# Antibody variants against a rhodanese domain-containing protein

Target, a rhodanese domain-containing protein from Actinomycetes: MKQFSEVSAEEAISLTQDGTWLLDVREQDEWDRGHAPLARLVPMSKLPEGLEDVPMDQRVLVVCHAGPRSLRVTNALLDAGFEAVNVSGGMLAWTNAGGEIVSDGPDAPRVG

Starting antibody Fv and first reference (H: and L: mark its heavy and light chains, each numbered sequentially; target residues have no prefix): VH: QVQLQESGPGLVKPSQTLSLTCSFSGFSLSDYRVELGWIRQPSGKGLEWLAYIDEDGAAYYNPSLKSRLTISKDTSKNQVSLKITSVTAADTAVYFCARTENWAYAYWGQGTLVTVSS VL: DIQMTQSTSSLSASVGDRVTITCRASQRVEYSLAWYQQKPGKAVKLLIYYADSLQSGVPSRFSGSGSGTDYTLTISSLQQEDFATYFCQQYNFSSTTFGQGTKLEIK

Folding the sequences together gives this model.
Amino acid sequence: MKQFSEVSAEEAISLTQDGTWLLDVREQDEWDRGHAPLARLVPMSKLPEGLEDVPMDQRVLVVCHAGPRSLRVTNALLDAGFEAVNVSGGMLAWTNAGGEIVSDGPDAPRVG
Amino acid sequence: QVQLQESGPGLVKPSQTLSLTCSFSGFSLSDYRVELGWIRQPSGKGLEWLAYIDEDGAAYYNPSLKSRLTISKDTSKNQVSLKITSVTAADTAVYFCARTENWAYAYWGQGTLVTVSS
Amino acid sequence: DIQMTQSTSSLSASVGDRVTITCRASQRVEYSLAWYQQKPGKAVKLLIYYADSLQSGVPSRFSGSGSGTDYTLTISSLQQEDFATYFCQQYNFSSTTFGQGTKLEIK
Repeated sequence: MKQFSEVSAEEAISLTQDGTWLLDVREQDEWDRGHAPLARLVPMSKLPEGLEDVPMDQRVLVVCHAGPRSLRVTNALLDAGFEAVNVSGGMLAWTNAGGEIVSDGPDAPRVG
Repeated sequence: QVQLQESGPGLVKPSQTLSLTCSFSGFSLSDYRVELGWIRQPSGKGLEWLAYIDEDGAAYYNPSLKSRLTISKDTSKNQVSLKITSVTAADTAVYFCARTENWAYAYWGQGTLVTVSS
Repeated sequence: DIQMTQSTSSLSASVGDRVTITCRASQRVEYSLAWYQQKPGKAVKLLIYYADSLQSGVPSRFSGSGSGTDYTLTISSLQQEDFATYFCQQYNFSSTTFGQGTKLEIK
């Protein structure tokens, strides 16, 4: 079986604040409703083409809504030679841990 | 014991909406890493993937059919449904539901035949 | 999107033969590839996932190999019960595609 590593949402918040890359693989409409301000969006539906913007020479934290999509993407990225790490519990855990979110729409930001 | 069973109308007239239900046991849609998909097979032809839905409720569709497909889940009933709008004879097939394990379809239903005919 | 090609639609072999079935992807799939067996009147059965991982309960005479765009399923010593149609499938990221299938006929 392939192996992967994970970080908690609390770790992901701290690492992102310290400059670690945060890749959000949710779809555009989910992102628009609420996302981490320092994250970069590459929707899973746009992969693998969107990988051109994702660095291979540094650790990339991968997040989705509750974790299943980001785990799938994390495994595929590891197989392709990236230093990918899954964020356990996704954006739900991020918000429960007090992580900041912003929105691109008129409504208050939310993960949902 | 993971088990899946498809149910559908058997016969559907052209231009109508085809509705299919997958009922399952031995797991929950809220279980970690659960994805359920729909695959069809016209008589004497290969397998064609249609859609899947994951535990988050995220849904993904075959791009060539996306405009006609809707997949949804009802976690309390242990069911996943697929709707195909504006059906034609080309939609006549055996329809399977399947559950992933390690992201490949490890568990399959027996399939249900749907015929689109006037 | 990603096309999966099984260049051989049908092949015949004898019990005891080593059989190789091939599958080519139109672009790299990075080991996200599975092999399935379908017999008439039976449920579809997963044989190989992740290009070379044997599914639980599948006989060890089945093996998978390959990388990038070119993948193979090998049956090391063909048995009578291996008469079936075999499909490859890519599941890289959000979309998935099956090959058109290879029918294996036992002489």

All structures and binding changes here are computed predictions, not laboratory measurements.

## Tyrosine in place of H:Asn102

Does tyrosine in place of H:Asn102 reduce affinity for the target? No, predicted affinity increases, and this variant becomes the reference. The asparagine in CDR-H3 has no consistent partner, whereas tyrosine rests against Met1, probably because its larger ring reaches farther. H:Tyr52 also gains packing against Arg72.

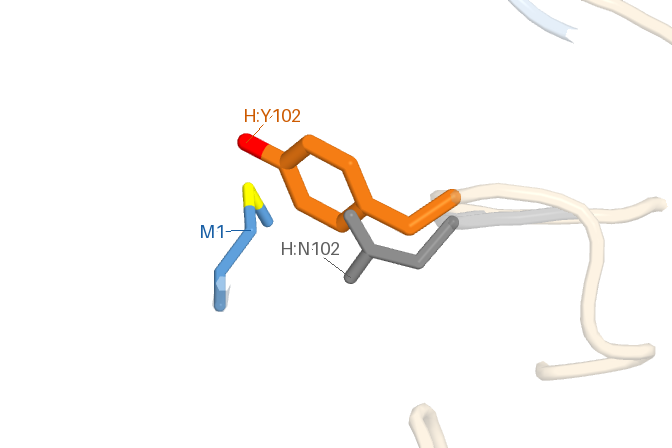
Tyrosine (orange) in place of H:Asn102 (gray), with the target's Met1 (blue). In every panel, a dashed line is a polar contact in that particular model; the text goes by what most predictions agree on, which may be fewer bonds.

## Methionine in place of L:Phe93

Which direction does binding move with methionine in place of L:Phe93? Sharply downward, by prediction, so the reference stands. This CDR-L3 phenylalanine nestles among Leu47, Pro48, Val73, Ala76 and Leu77, while its backbone hydrogen-bonds to Arg72. The variant cannot be placed reliably on the target, suggesting that a flexible side chain fits this hydrophobic patch less well than a flat ring.

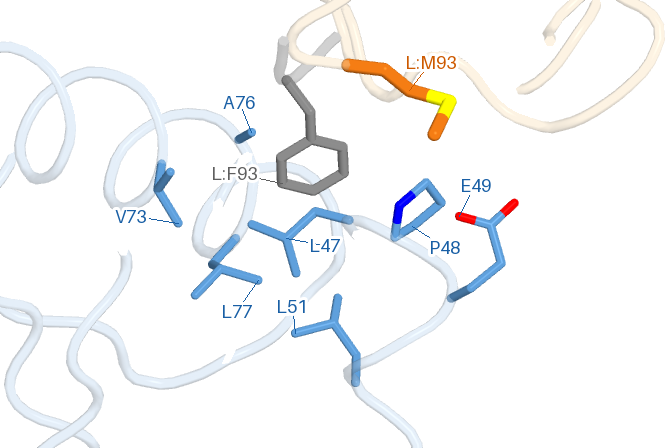
Methionine in place of L:Phe93, overlaid on the reference pose, with Leu47, Pro48, Glu49, Leu51, Val73, Ala76 and Leu77.

## Arginine in place of H:Glu35

How does arginine in place of H:Glu35 rate as a change to binding? Very harmful, the prediction says, and glutamate stays. In CDR-H1 it forms a salt bridge with Arg72. The variant has no dependable binding geometry, plausibly because the mutation turns attraction into repulsion.

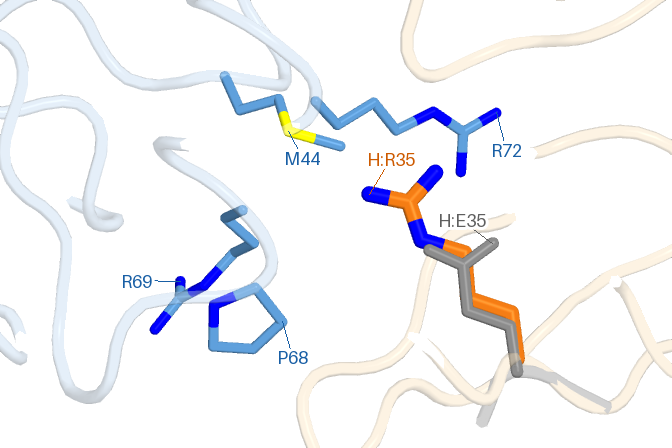
Arginine in place of H:Glu35, overlaid on the reference pose, with Met44, Pro68, Arg69 and Arg72.

## Tyrosine in place of L:Asn92

What happens to binding with tyrosine in place of L:Asn92? It is predicted to improve greatly, making this the new reference. The CDR-L3 asparagine only grazes Ala76, but tyrosine lies against both Pro48 and Ala76, nonpolar residues that likely suit a ring better than an amide. L:Ile2 also gains contact with Pro48, and L:Phe93 with Leu51.

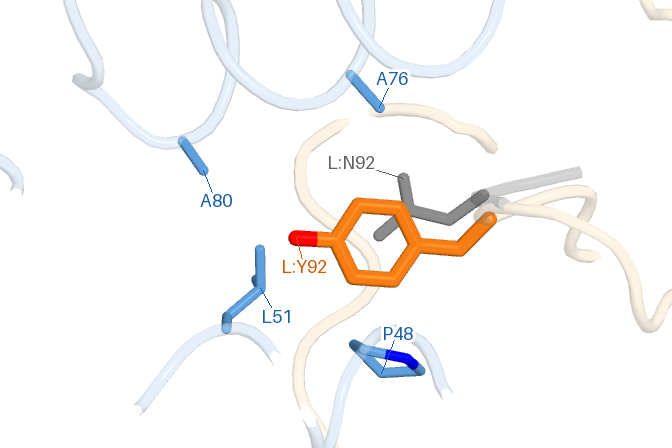
Tyrosine in place of L:Asn92, with Pro48, Leu51, Ala76 and Ala80.

## Methionine in place of L:Tyr49

Would a variant with methionine in place of L:Tyr49 bind less well than the reference? No, it is expected to bind about as well, and the reference is unchanged. This framework tyrosine leans on Met1, while methionine makes no lasting contact, so that interaction appears dispensable.

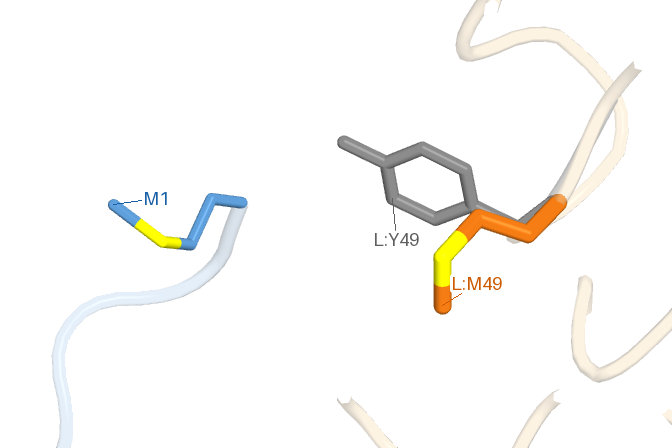
Methionine in place of L:Tyr49, with Met1.

## Isoleucine in place of H:Tyr32

If built, would a variant with isoleucine in place of H:Tyr32 beat the reference? Probably not; predicted binding is about even, and tyrosine stays. Isoleucine keeps this CDR-H1 position's contact with Leu71 and adds Pro68. Meanwhile H:Glu55 leaves Pro68 and H:Tyr60 loses its hydrogen bond to Arg69, so gains and losses may cancel.

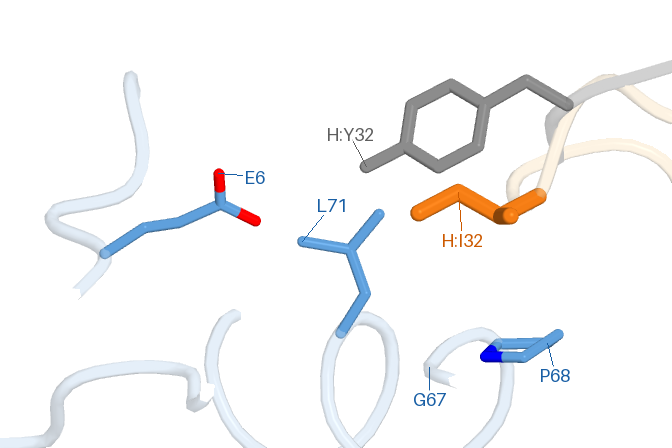
Isoleucine in place of H:Tyr32, with Glu6, Gly67, Pro68 and Leu71.

## Threonine in place of L:Tyr31

Does threonine in place of L:Tyr31 reduce affinity? Yes, computed affinity decreases, and the reference holds. Both residues pack against Asp79 from CDR-L1. Threonine adds side-chain and backbone hydrogen bonds to it, and H:Asp56 gains a salt bridge with Arg69. These contacts do not explain the decline.

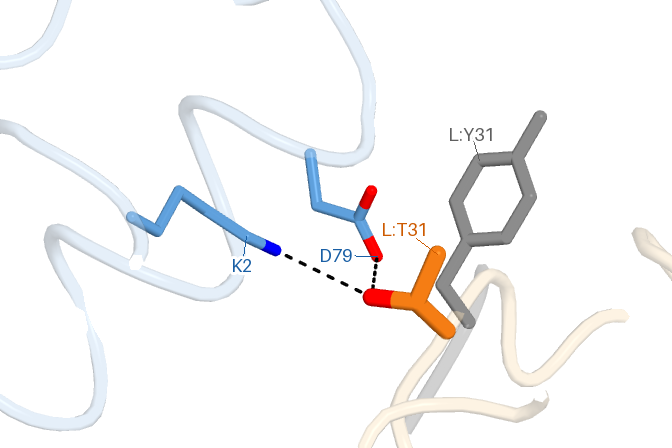
Threonine in place of L:Tyr31, with Lys2 and Asp79.

## Methionine in place of L:Tyr50

Which way does binding move with methionine in place of L:Tyr50? Steeply downward in the prediction, so tyrosine is kept. From CDR-L2 it touches Met1 and Asp79 and hydrogen-bonds to the latter. Methionine retains only Met1, and losing both the ring and its hydroxyl may account for the drop.

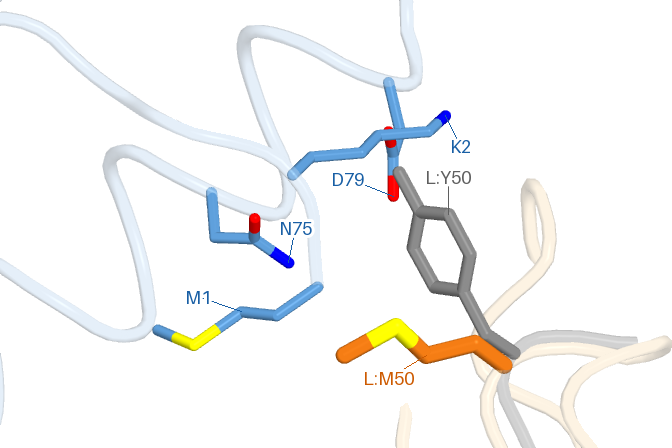
Methionine in place of L:Tyr50, with Met1, Lys2, Asn75 and Asp79.

## Asparagine in place of H:Trp103

How does asparagine in place of H:Trp103 rate? Very harmful to modelled binding, and it is not adopted. The CDR-H3 tryptophan spans Leu71, Arg72 and Asn75 on a target helix. Asparagine reaches only Arg72 and seems too small to cover that surface. H:Asp56 also trades a hydrogen bond to His65 for a salt bridge with Arg69.

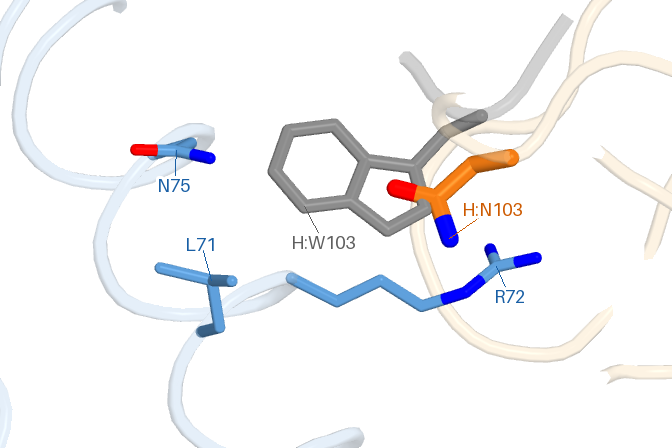
Asparagine in place of H:Trp103, with Leu71, Arg72 and Asn75.

## Asparagine in place of H:Arg33, leucine in place of H:Tyr60, valine in place of H:Trp103

What happens to binding when the antibody carries these mutations together? It is predicted to deteriorate badly, and none is kept. In the reference, H:Arg33 in CDR-H1 touches Leu71 and H:Trp103 covers the helix. H:Tyr60 in CDR-H2 lies against Glu27, Met44, Ser45 and Arg69, hydrogen-bonding to Glu27 and Arg69. Losing the aromatic side chains may matter, but the variant's placement is uncertain and no single mutation can be blamed.

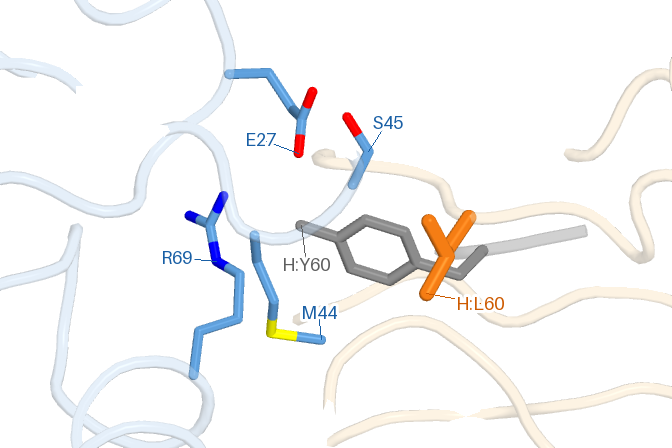
Leucine in place of H:Tyr60, with Glu27, Met44, Ser45 and Arg69.

## Phenylalanine in place of L:Tyr50, arginine in place of L:Tyr91, phenylalanine in place of L:Tyr92

Would this variant bind less well than the reference? Yes, far less well by prediction, so it is set aside. L:Phe50 loses Met1 and Asp79 and merely brushes Asn75. L:Phe92 keeps Pro48 and Ala76 and adds a backbone hydrogen bond to Arg72. L:Arg91 in CDR-L3 preserves its backbone bond to Arg72 but brings a positive charge close to it.

Arg72 gains a hydrogen bond with L:Ser32, yet loses the H:Glu35 salt bridge, the H:Tyr52 packing and the L:Phe93 backbone bond. Repulsion could be unsettling this network, though the mutations' effects cannot be separated.

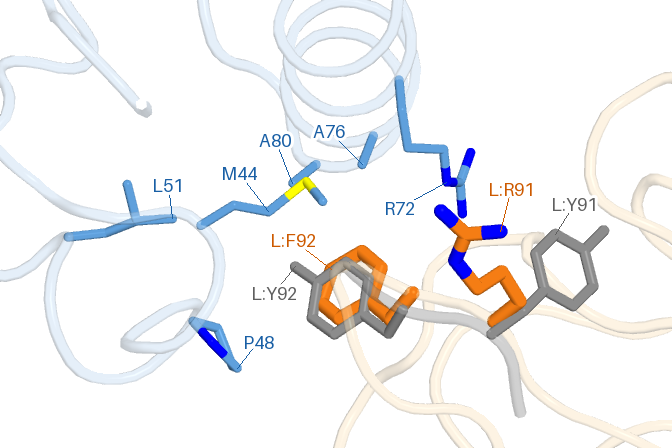
Phenylalanine in place of L:Tyr92 and arginine in place of L:Tyr91, with Met44, Pro48, Leu51, Arg72, Ala76 and Ala80.

## Aspartate in place of H:Arg33, tyrosine in place of L:Glu30, valine in place of L:Phe93

If built, would this variant beat the reference? Probably not; its predicted binding falls far short, and the reference remains. Before mutation, H:Arg33 meets Leu71, L:Glu30 in CDR-L1 meets Asp79 and Ala80, and L:Phe93 occupies the hydrophobic patch. Afterward, no trustworthy complex emerges. This echoes the earlier replacement of L:Phe93, although the other mutations may contribute.

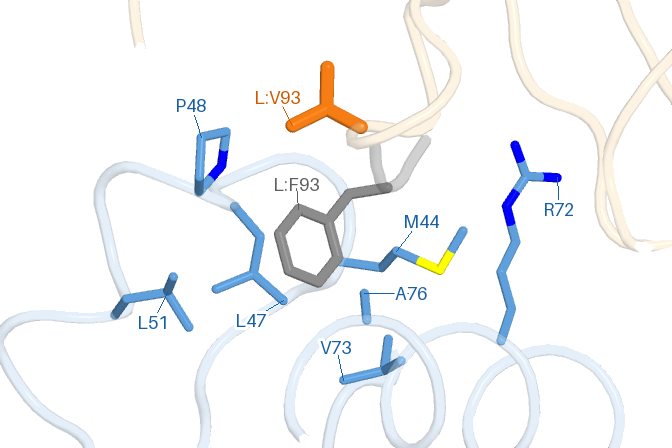
Valine in place of L:Phe93, overlaid on the reference pose, with Met44, Leu47, Pro48, Leu51, Arg72, Val73 and Ala76.

## Alanine in place of H:Tyr60, glycine in place of H:Tyr102, leucine in place of H:Trp103

Do these mutations reduce affinity? Yes, predicted affinity falls greatly, and they are dropped. They remove the rings that contact, respectively, the surface around Glu27 and Arg69, Met1, and the helix around Arg72. So much lost packing is a likely cause, but the variant's position is too uncertain to read new contacts.

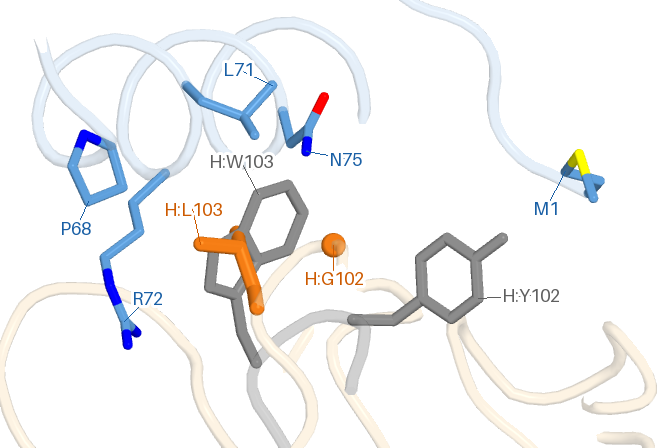
Leucine in place of H:Trp103 and glycine in place of H:Tyr102, with Met1, Pro68, Leu71, Arg72 and Asn75.

## Isoleucine in place of H:Tyr32, serine in place of H:Glu55, threonine in place of L:Tyr31

Which direction does binding move with this combination? Upward, as computed, and all three mutations enter the reference. H:Ile32 contacts Pro68 instead of Leu71, while H:Ser55 in CDR-H2 only skims Pro68, where glutamate packed. L:Thr31 stays against Asp79 and hydrogen-bonds to it and Lys2. H:Asp56 exchanges its His65 hydrogen bond for an Arg69 salt bridge, H:Tyr60 loses its Arg69 hydrogen bond, and L:Ile2 leaves Pro48.

Alone, the isoleucine is neutral and the threonine unfavorable. The smaller serine might make room for isoleucine at Pro68, but it is not tested alone, so the credit belongs to the combination.

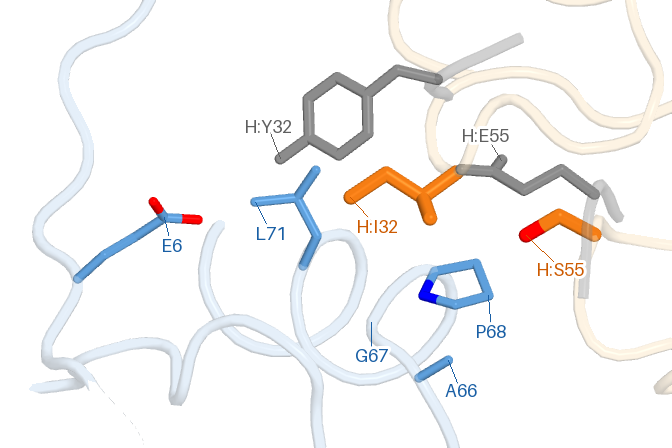
Isoleucine in place of H:Tyr32 and serine in place of H:Glu55, with Glu6, Ala66, Gly67, Pro68 and Leu71.

## Serine in place of H:Trp103

How does serine in place of H:Trp103 rate? Harmful to predicted binding, so tryptophan stays. Packing across Leu71, Arg72 and Asn75 shrinks to a faint touch on Arg72, and L:Thr31 stops packing against Asp79. As with asparagine, a small polar side chain seems unable to replace the broad ring.

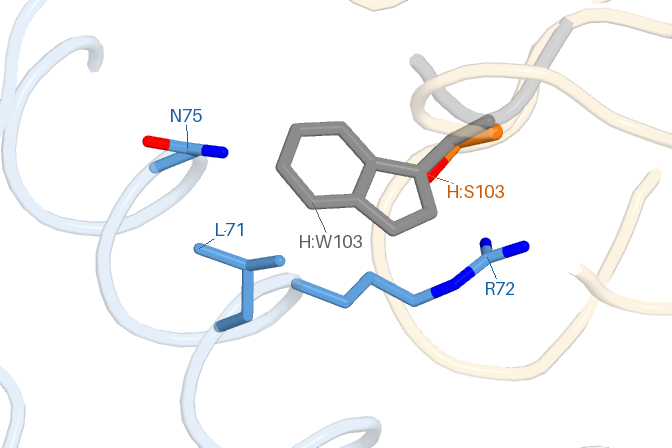
Serine in place of H:Trp103, with Leu71, Arg72 and Asn75.

## Glycine in place of H:Asp56

What happens to binding with glycine in place of H:Asp56? It is expected to deteriorate severely, and aspartate is retained. This CDR-H2 residue sits against His65, Ala66 and Pro68, hydrogen-bonds to the Ala66 backbone and forms a salt bridge with Arg69. Glycine hardly reaches Pro68. New hydrogen bonds from H:Tyr60 to Arg69 and L:Gln27 to Glu49 apparently cannot make up for the missing side chain.

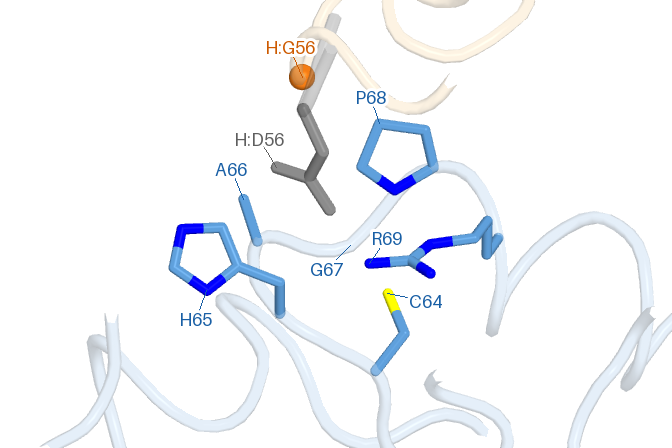
Glycine in place of H:Asp56, with Cys64, His65, Ala66, Gly67, Pro68 and Arg69.

## What the predictions favor

The best design carries tyrosine in place of both H:Asn102 and L:Asn92, isoleucine in place of H:Tyr32, serine in place of H:Glu55 and threonine in place of L:Tyr31. Its interface is confidently modelled, and its predicted binding is far better than the starting antibody's.

Its sequence: VH: QVQLQESGPGLVKPSQTLSLTCSFSGFSLSDIRVELGWIRQPSGKGLEWLAYIDSDGAAYYNPSLKSRLTISKDTSKNQVSLKITSVTAADTAVYFCARTEYWAYAYWGQGTLVTVSS VL: DIQMTQSTSSLSASVGDRVTITCRASQRVETSLAWYQQKPGKAVKLLIYYADSLQSGVPSRFSGSGSGTDYTLTISSLQQEDFATYFCQQYYFSSTTFGQGTKLEIK

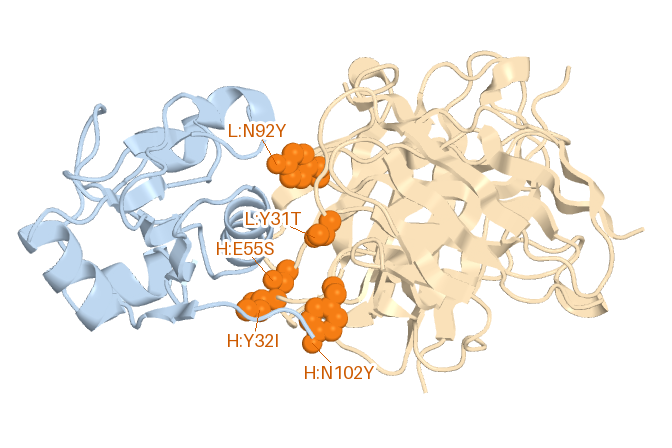
The whole final complex, with the target pale blue, the antibody pale orange and side chains that differ from the start as orange spheres.

The predictions favor a binder that surrounds Arg72 with an acid at H:35, a broad tryptophan ring at H:103 and backbone hydrogen bonds from L:91 and L:93. The nonpolar patch around Pro48 and Ala76 suits aromatic side chains, with tyrosine at L:92 and phenylalanine at L:93. Aspartate is favored at H:56, facing the Ala66 backbone and Arg69, as are tyrosines at H:102 and L:50 near the target's N-terminus. H:Tyr60 also makes broad contact, though it is never changed alone.

The predictions argue against positive charge near Arg72, against replacing the rings at L:50, L:93 or H:103 with nonaromatic side chains, and against removing the H:Asp56 side chain. L:49 and H:32 tolerate the hydrophobic replacements tried, while small polar residues at H:55 and L:31 have support only together and alongside H:Ile32.